A minibinder for a Prochlorococcus PH domain-containing protein

The site on this PH domain-containing protein from Prochlorococcus posed a mixed chemical problem. Its loops and helices presented nonpolar side chains among charges, hydroxyls and backbone groups, so a binder had to cover greasy surface without leaving buried polar atoms unpaired.

Target sequence: MADKSAKWITALRDGIRRQCGDGWMVRGIGDGLLQRVQLTVRFDDGTRTSIILGPKAKTDPDFVPWIATSADWILKISTEISELMKDQSKGLADAYELVKQRNESGADGEFDWERLLKKFKSHKTSKSKNGARVWNRNYRTPLARTVVILTSQPEPSSGYTLLKALIERHGGEPGSTSRRLRIQYAAEFLRFAFKHGANRRWLPPEDLKTLIGEKSVDFTQNNVNTV

Starting binder: MSRLLNARSSGSSGGVDSSIALVLPDDEDDDRAAIVTQSDPRGLSPPKTYIVPKKDVPAFLDRLARERPELADAIEELAREYAR

Backbone model:
């Protein structure tokens, strides 16, 4: 306990505490050439639960060893697990299974976008007494179009190419309010999808400005017409 | 004697970093080595782990450098550290 820890372990544990919370801990367990990674969470009521990150078989190519090379992945996965536990009231093991499904892409080909859209509608409309009206006016059409593109052949390769396709088919003028809102609504849906198990390739870019574009200014016409 | 050797390779445009580790056992009678690669420095994908006999490590690294050119610089650095 008073023994020195390698710098990478101290840095990883500090990152886990900052991003996941004080009750979160990672360590190496097992004997031999490579140790397994154990993630432990202590809850406010004093109960503890633990999981092993990665496959248990050390011969599996996806095995995640307790060494510095794994540290960035361990931090990222632990953070995703903690966010899912908070957002969806899931236990540690259940949250980890969902993170695995999101990251393995296997769920992409069978992901039910229409069911997710119904979930998102319920989420948005339950938040205010005018929610159904706001949904029908603002979200319904852009998101229906988004789901059509997501389920078309060939499907887009990413959230970026999806949003680009949405603009090309239904996007209004560059820089317009209607284009900005359509992209923003679709991006909001894609972030919701990620929280509900969609592959991370569907996440929108953080900066949407390139997709929205800028209004063209006709210098001659604008000078005459603005009076 | 038990040794962990690490090397990293940076993308020429400041892009994706790659890393490789060679893990040698404490037990001198153990004839295995582990090679662990990470080609996604953001940590979005897990590392890849290979267990090989120690005698096969040079040939495995040569093949890996051919099949995964993003690791070639890191493999060269690892070989220099191993030779010390």
């Amino acid at each position: 306990m008073a023994d020195k820890s390698a710098k990478w372990i101290t840095a990883l544990r500090d990152g886990i505490r900052r991003q996941c919370g004080d009750g979160w801990m990672v360590r190496g367990i097992g004997d031999g050439l490579l140790q397994r990674v154990q993630l432990t969470v202590r809850f406010d009521d004093g109960t503890r639960t633990s999981i092993i990150l990665g496959p248990k078989a050390k011969t599996d190519p996806d095995f995640v060893p307790w060494i510095a090379t794994s540290a960035d992945w361990i931090l990222k996965i632990s953070t995703e697990i903690s966010e899912l536990m908070k957002d969806q009231s899931k236990g540690l093991a259940d949250a980890y299974e969902l993170v695995k499904q999101r990251n393995e892409s296997g769920a992409d080909g069978e992901f039910d976008w229409e069911r997710l859209l119904k979930k998102f509608k319920s989420h948005k409309t339950s938040k205010s007494k005018n929610g159904a009206r706001v949904w029908n006016r603002n979200y319904r059409t852009p998101l229906a179009r988004t789901v059509v593109i997501l389920t078309s052949q060939p499907e887009p390769s990413s959230g970026y190419t999806l949003l680009k396709a949405l603009i090309e088919r239904h996007g209004g003028e560059p820089g317009s309010t209607s284009r900005r809102l359509r992209i923003q609504y679709a991006a909001e849906f894609l972030r919701f999808a990620f929280k509900h198990g969609a592959n991370r390739r569907w996440l929108p870019p953080e900066d949407l400005k390139t997709l929205i574009g800028e209004k063209s200014v006709d210098f001659t016409q604008n000078n005459v017409n603005t009076v | 004697m038990s040794r962990l050797l690490n090397a990293r390779s940076s993308g020429s445009s400041g892009g994706v970093d790659s890393s490789i580790a060679l893990v040698l056992p404490d037990d001198e009678d153990d004839d295995r080595a582990a090679i662990v690669t990470q080609s996604d420095p953001r940590g979005l994908s897990p590392p890849k782990t290979y267990i090989v006999p120690k005698k096969d490590v040079p040939a495995f690294l040569d093949r890996l450098a051919r099949e995964r050119p993003e690791l070639a610089d890191a493999i060269e650095e690892l070989a220099r550290e191993y030779a010390r």

All structures were modeled, and every effect on binding is a prediction rather than a measurement. Each step mutated the incumbent, the best binder so far.

Step 1 put valine in place of Ala33, glutamate in place of Ala34 and tyrosine in place of Leu44, and was predicted to weaken binding greatly. The variant could not be placed reliably on the target. Binder Ala34 had rested against target Leu33 and Leu34, where a carboxylate would plausibly be costly, although no mutation was isolated. The starting design remained the incumbent.

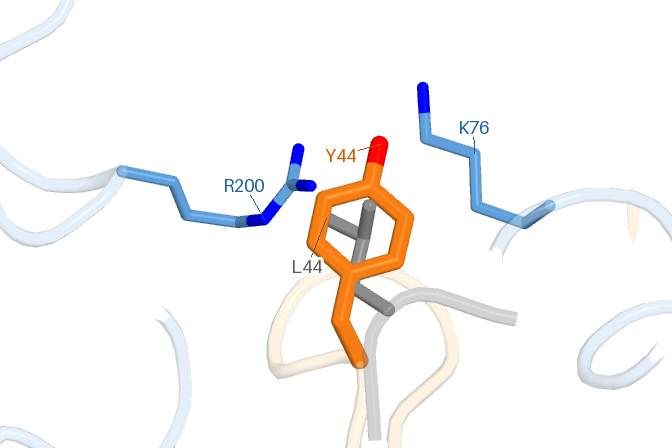
Tyrosine in place of Leu44, overlaid on the earlier pose near target Lys76 and Arg200, with the old side chain gray, the new one orange and target residues blue. Each close-up shows one of several predicted models, with close polar atoms joined by dashes; the text goes by what most predictions agree on, which may be fewer bonds.

Step 2, tryptophan in place of Leu44, was expected to enhance affinity. Leucine had lain against target Lys76 and Arg200, whereas tryptophan met Arg200 and Leu203 and added a backbone hydrogen bond to Arg200. The broad ring probably covered these side chains' hydrocarbon portions better. The mutation was kept.

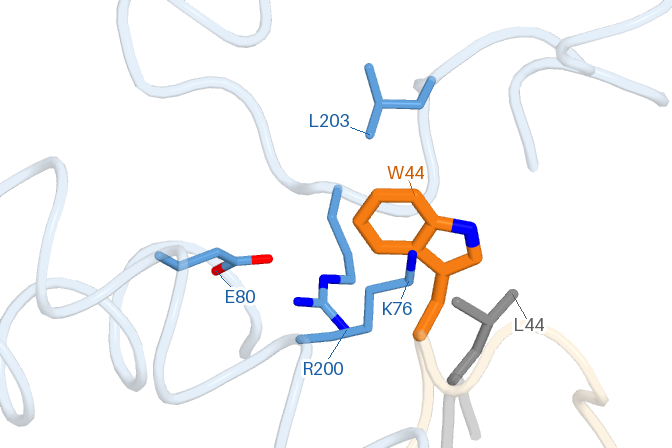
Tryptophan in place of Leu44, with target Lys76, Arg200 and Leu203.

In step 3, asparagine in place of Ser2 and tyrosine in place of Trp44 were predicted to strengthen binding. Serine had only grazed target Leu33; asparagine's amide hydrogen-bonded to the backbone of target Gly32 and Leu33. Tyrosine preserved tryptophan's contacts, reached target Lys76 and hydrogen-bonded to the backbone of target Pro204. Either mutation could have supplied the gain, and both were carried forward.

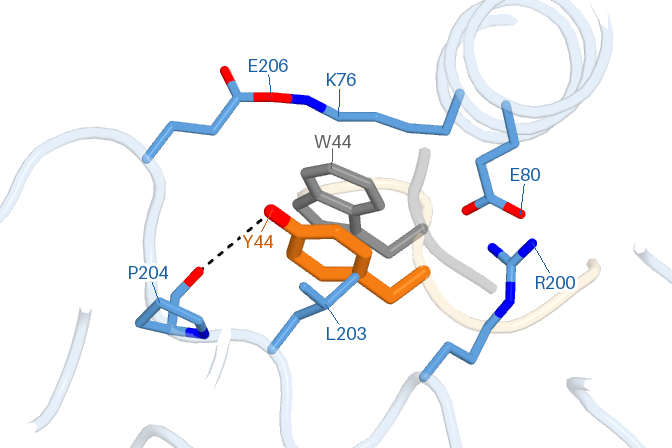
Tyrosine in place of Trp44, with target Lys76, Arg200, Leu203 and Pro204.

Step 4 combined valine in place of Pro25, alanine in place of Pro41 and aspartate in place of Tyr44. The set was expected to reduce affinity sharply and was discarded. Contacts at binder positions 25 and 41 were unchanged. Aspartate formed salt bridges with target Lys76 and Arg200 but lost Leu203 and Pro204, suggesting that charge pairing could not replace the ring. Removing two prolines may also have loosened the binder's loops.

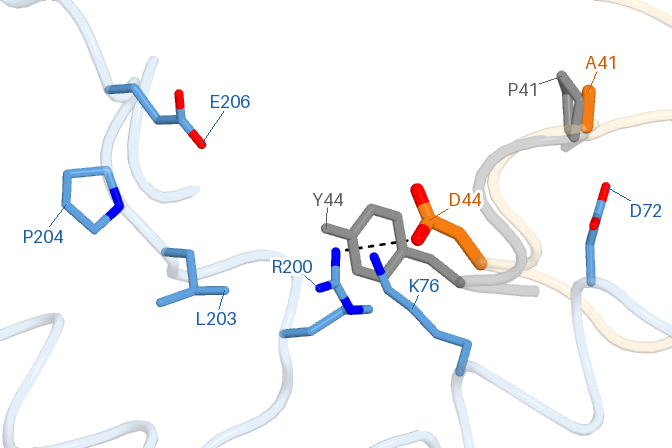
Aspartate in place of Tyr44 and alanine in place of Pro41, with target Asp72, Lys76 and Arg200.

Arginine in place of Lys48, in step 5, left predicted binding about the same. Both cations paired with target Asp62, and arginine's extra contact with target Pro61 apparently added little. The incumbent kept lysine.

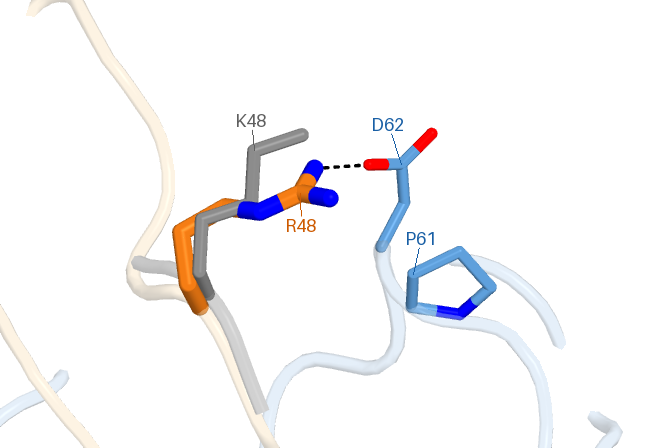
Arginine in place of Lys48, with target Pro61 and Asp62.

Step 6 introduced isoleucine in place of Ser19, tyrosine in place of Gln38 and arginine in place of Lys48, and was predicted to strengthen binding. Where serine and glutamine had made only glancing contact, isoleucine settled against target Thr69, and tyrosine both covered and hydrogen-bonded to target Thr69 and Ser70. Binder Leu4 gained contact with target Ala68, and binder Asn6 and Ala21 with target Thr69, although losses elsewhere included binder Tyr44's backbone hydrogen bond. Arginine kept the salt bridge and had been neutral alone, so the other two mutations probably mattered more. All three were retained.

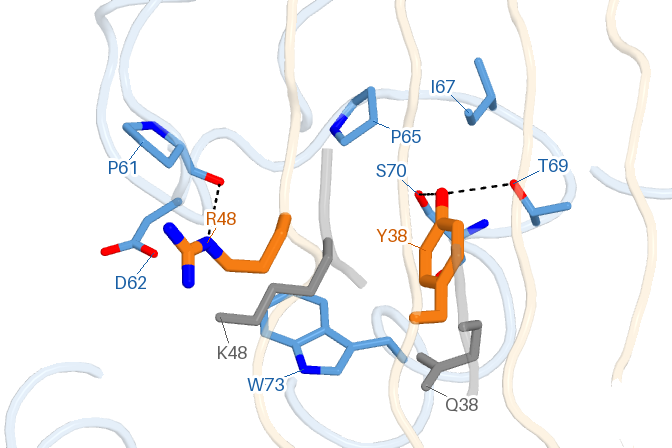
Tyrosine in place of Gln38 and arginine in place of Lys48, with target Asp62, Thr69 and Ser70.

Step 7 tried asparagine in place of Tyr38, tyrosine in place of Pro47 and phenylalanine in place of Thr49. These were expected to reduce affinity severely and were dropped. No dependable bound arrangement emerged. Possible causes were the loss of the ring over target Thr69 and Ser70, crowding at target Val64 and Trp73, and disruption of threonine's hydrogen bonds to the target backbone at Pro61 and Phe63.

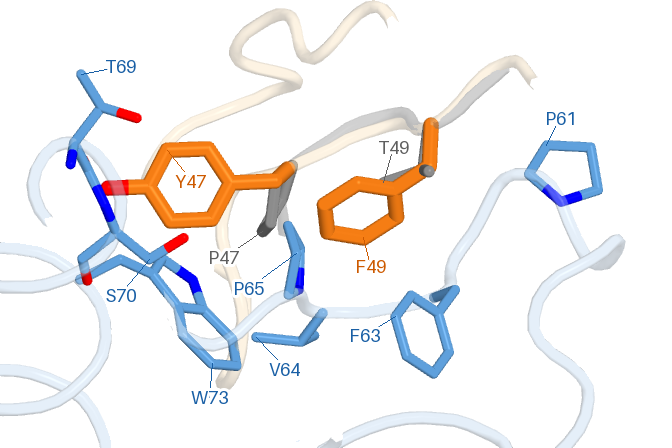
Phenylalanine in place of Thr49 and tyrosine in place of Pro47, overlaid on the earlier pose near target Pro61, Phe63, Val64 and Trp73.

In step 8, tyrosine in place of Val36 and aspartate in place of Tyr44 were predicted to weaken binding markedly. The new tyrosine extended beyond valine's partner, target Pro65, to Ile67, Thr69 and Ser70, but the binder shifted and its Tyr38 lost the hydrogen bond to target Thr69. Aspartate gave up contact with target Lys76 and Arg200. Both crowding and the missing ring may have contributed, and the incumbent stood.

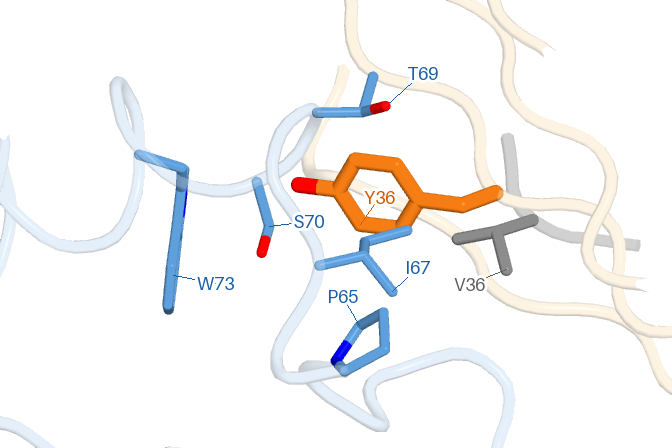
Tyrosine in place of Val36, with target Pro65, Ile67, Thr69 and Ser70.

Step 9, lysine in place of Ile19 with leucine in place of Val23, was expected to reduce affinity greatly. Lysine still met target Thr69 and added a salt bridge to target Asp72. Leucine, however, retained only Leu33 of valine's target partners Leu33, Leu34 and Ile67, and binder Leu4 and Asn6 lost contacts while others gained some. The original beta-branched residues may have suited these strands better, and they stayed.

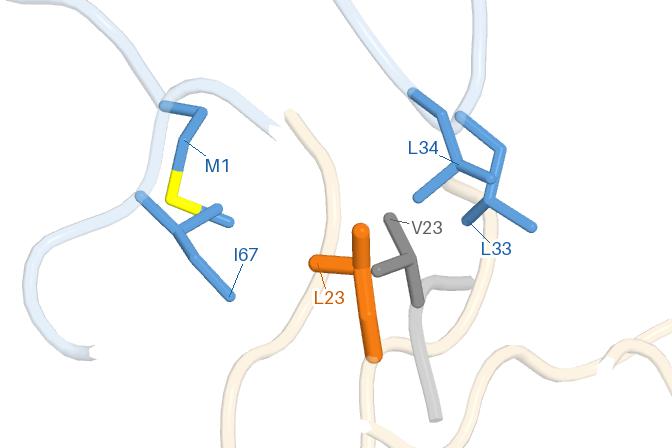
Leucine in place of Val23, with target Leu33, Leu34 and Ile67.

Step 10 put glycine in place of Ala34, serine in place of Gly43 and phenylalanine in place of Tyr44. Together they were predicted to weaken binding substantially, and none was kept. Glycine lacked the methyl that had met target Leu33 and Leu34, and serine found no stable partner. Phenylalanine still lay against target Lys76 and Arg200 but lost the hydrogen bond to Lys76. These effects could not be separated.

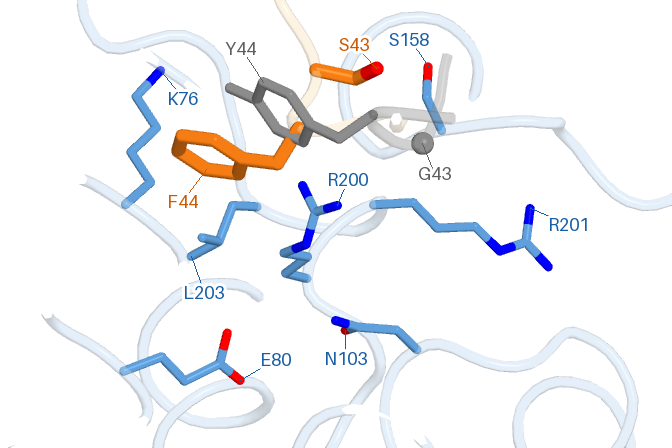
Phenylalanine in place of Tyr44 and serine in place of Gly43, with target Lys76 and Arg200.

Valine in place of Pro47, in step 11, was expected to reduce affinity and was rejected. Both residues touched target Val64 and Trp73, so contacts did not explain the difference. Proline's ring may have held the loop in shape.

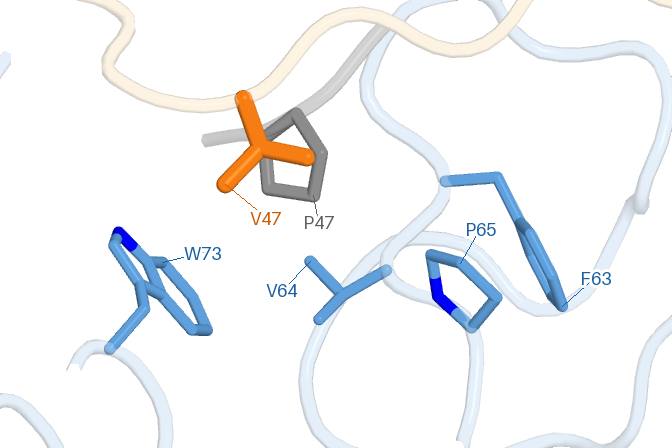
Valine in place of Pro47, with target Val64 and Trp73.

Alanine in place of Ser45, in step 12, was predicted to strengthen binding and was adopted. Either residue merely brushed target Trp73, suggesting an indirect effect. The binder shifted: its Val36 gained contact with target Ile67, its Tyr44 hydrogen-bonded to target Asn103, and its Leu4 left target Ala68.

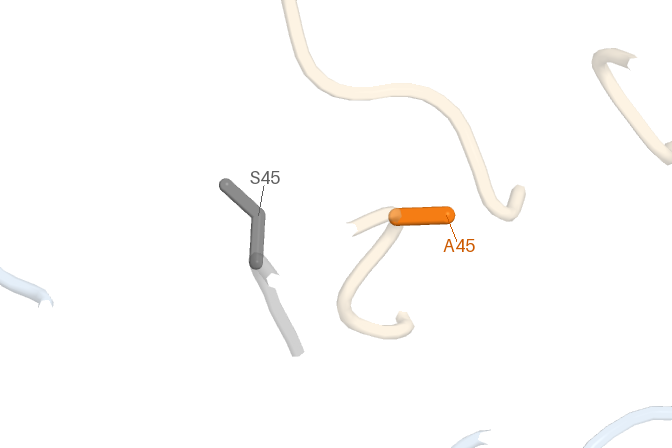
Alanine in place of Ser45, with the old binder overlaid on the new pose.

Step 13, tyrosine in place of Ile19, was expected to reduce affinity sharply. Contact with target Thr69 persisted, but the binder moved and its Tyr44 lost the hydrogen bond to target Asn103. The ring was perhaps too bulky here, and isoleucine was retained.

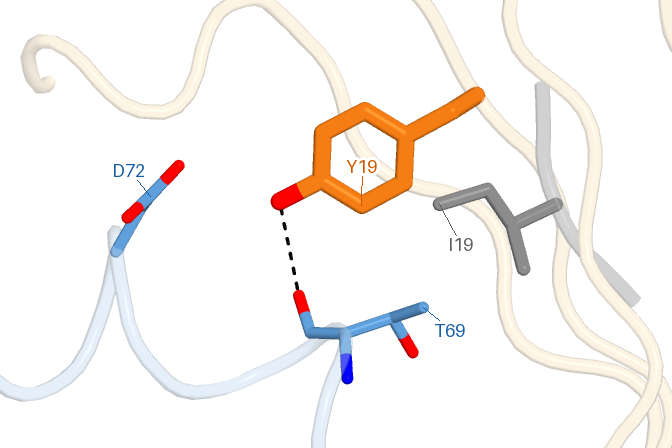
Tyrosine in place of Ile19, with target Thr69 and Asp72.

Step 14 paired glutamine in place of Ala21 with leucine in place of Tyr44, and was predicted to weaken binding greatly. Modeling gave no trustworthy complex. Glutamine may not have fitted where alanine met target Thr69, and leucine's side chain could not hydrogen-bond to target Asn103. The incumbent was unchanged.

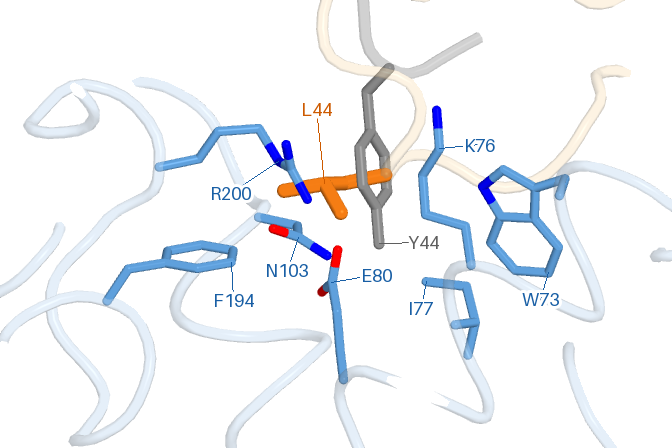
Leucine in place of Tyr44, overlaid on the earlier pose near target Lys76, Asn103 and Arg200.

In step 15, arginine in place of Pro47, leucine in place of Arg48 and isoleucine in place of Thr49 were expected to reduce affinity severely. The binder shifted, and its new arginine hydrogen-bonded to the target backbone from Pro61 to Phe63. This apparently did not offset losing the salt bridge to target Asp62, threonine's hydrogen bonds and several more distant contacts. The mutations were discarded.

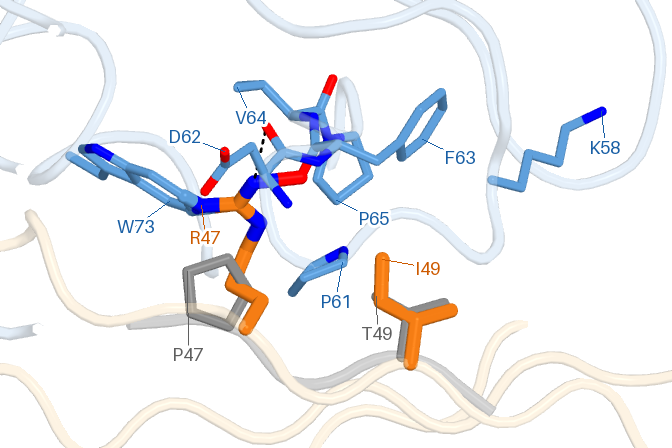
Arginine in place of Pro47 and isoleucine in place of Thr49, with the old binder overlaid on the new pose near target Pro61, Asp62, Phe63 and Trp73.

The best design came from step 12 and differed from the start at Asn2, Ile19, Tyr38, Tyr44, Ala45 and Arg48. It was predicted to bind far more strongly, through a confidently modeled interface.

Final binder: MNRLLNARSSGSSGGVDSIIALVLPDDEDDDRAAIVTYSDPRGYAPPRTYIVPKKDVPAFLDRLARERPELADAIEELAREYAR

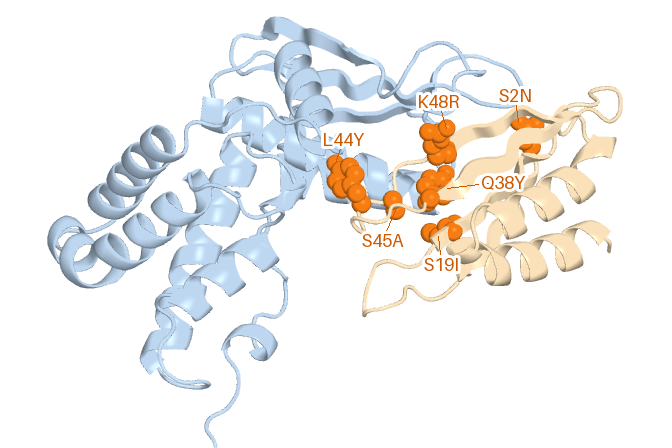
The final complex, with the target pale blue, the binder pale orange and side chains differing from the start as orange spheres.

The predictions favored compact nonpolar side chains on the binder's strands: Val23 and Ala34 against target Leu33 and Leu34, Val36 against target Pro65 and Ile67, and Ile19 and Ala21 against target Thr69. They also favored rings able to hydrogen-bond, with binder Tyr38 at target Thr69 and Ser70 and binder Tyr44 at target Asn103 and Arg200. Around these, the preferred binder had Asn2 and Thr49 bonding to target backbone, Ala45 and Pro47 in the loop beside target Trp73, and a cation at position 48 for target Asp62.

The predictions disfavored tyrosine at binder position 19 and valine at 47. On the weaker evidence of combined mutations, they also disfavored enlarging the compact strand residues, removing either interface tyrosine, or trading close packing for new salt bridges.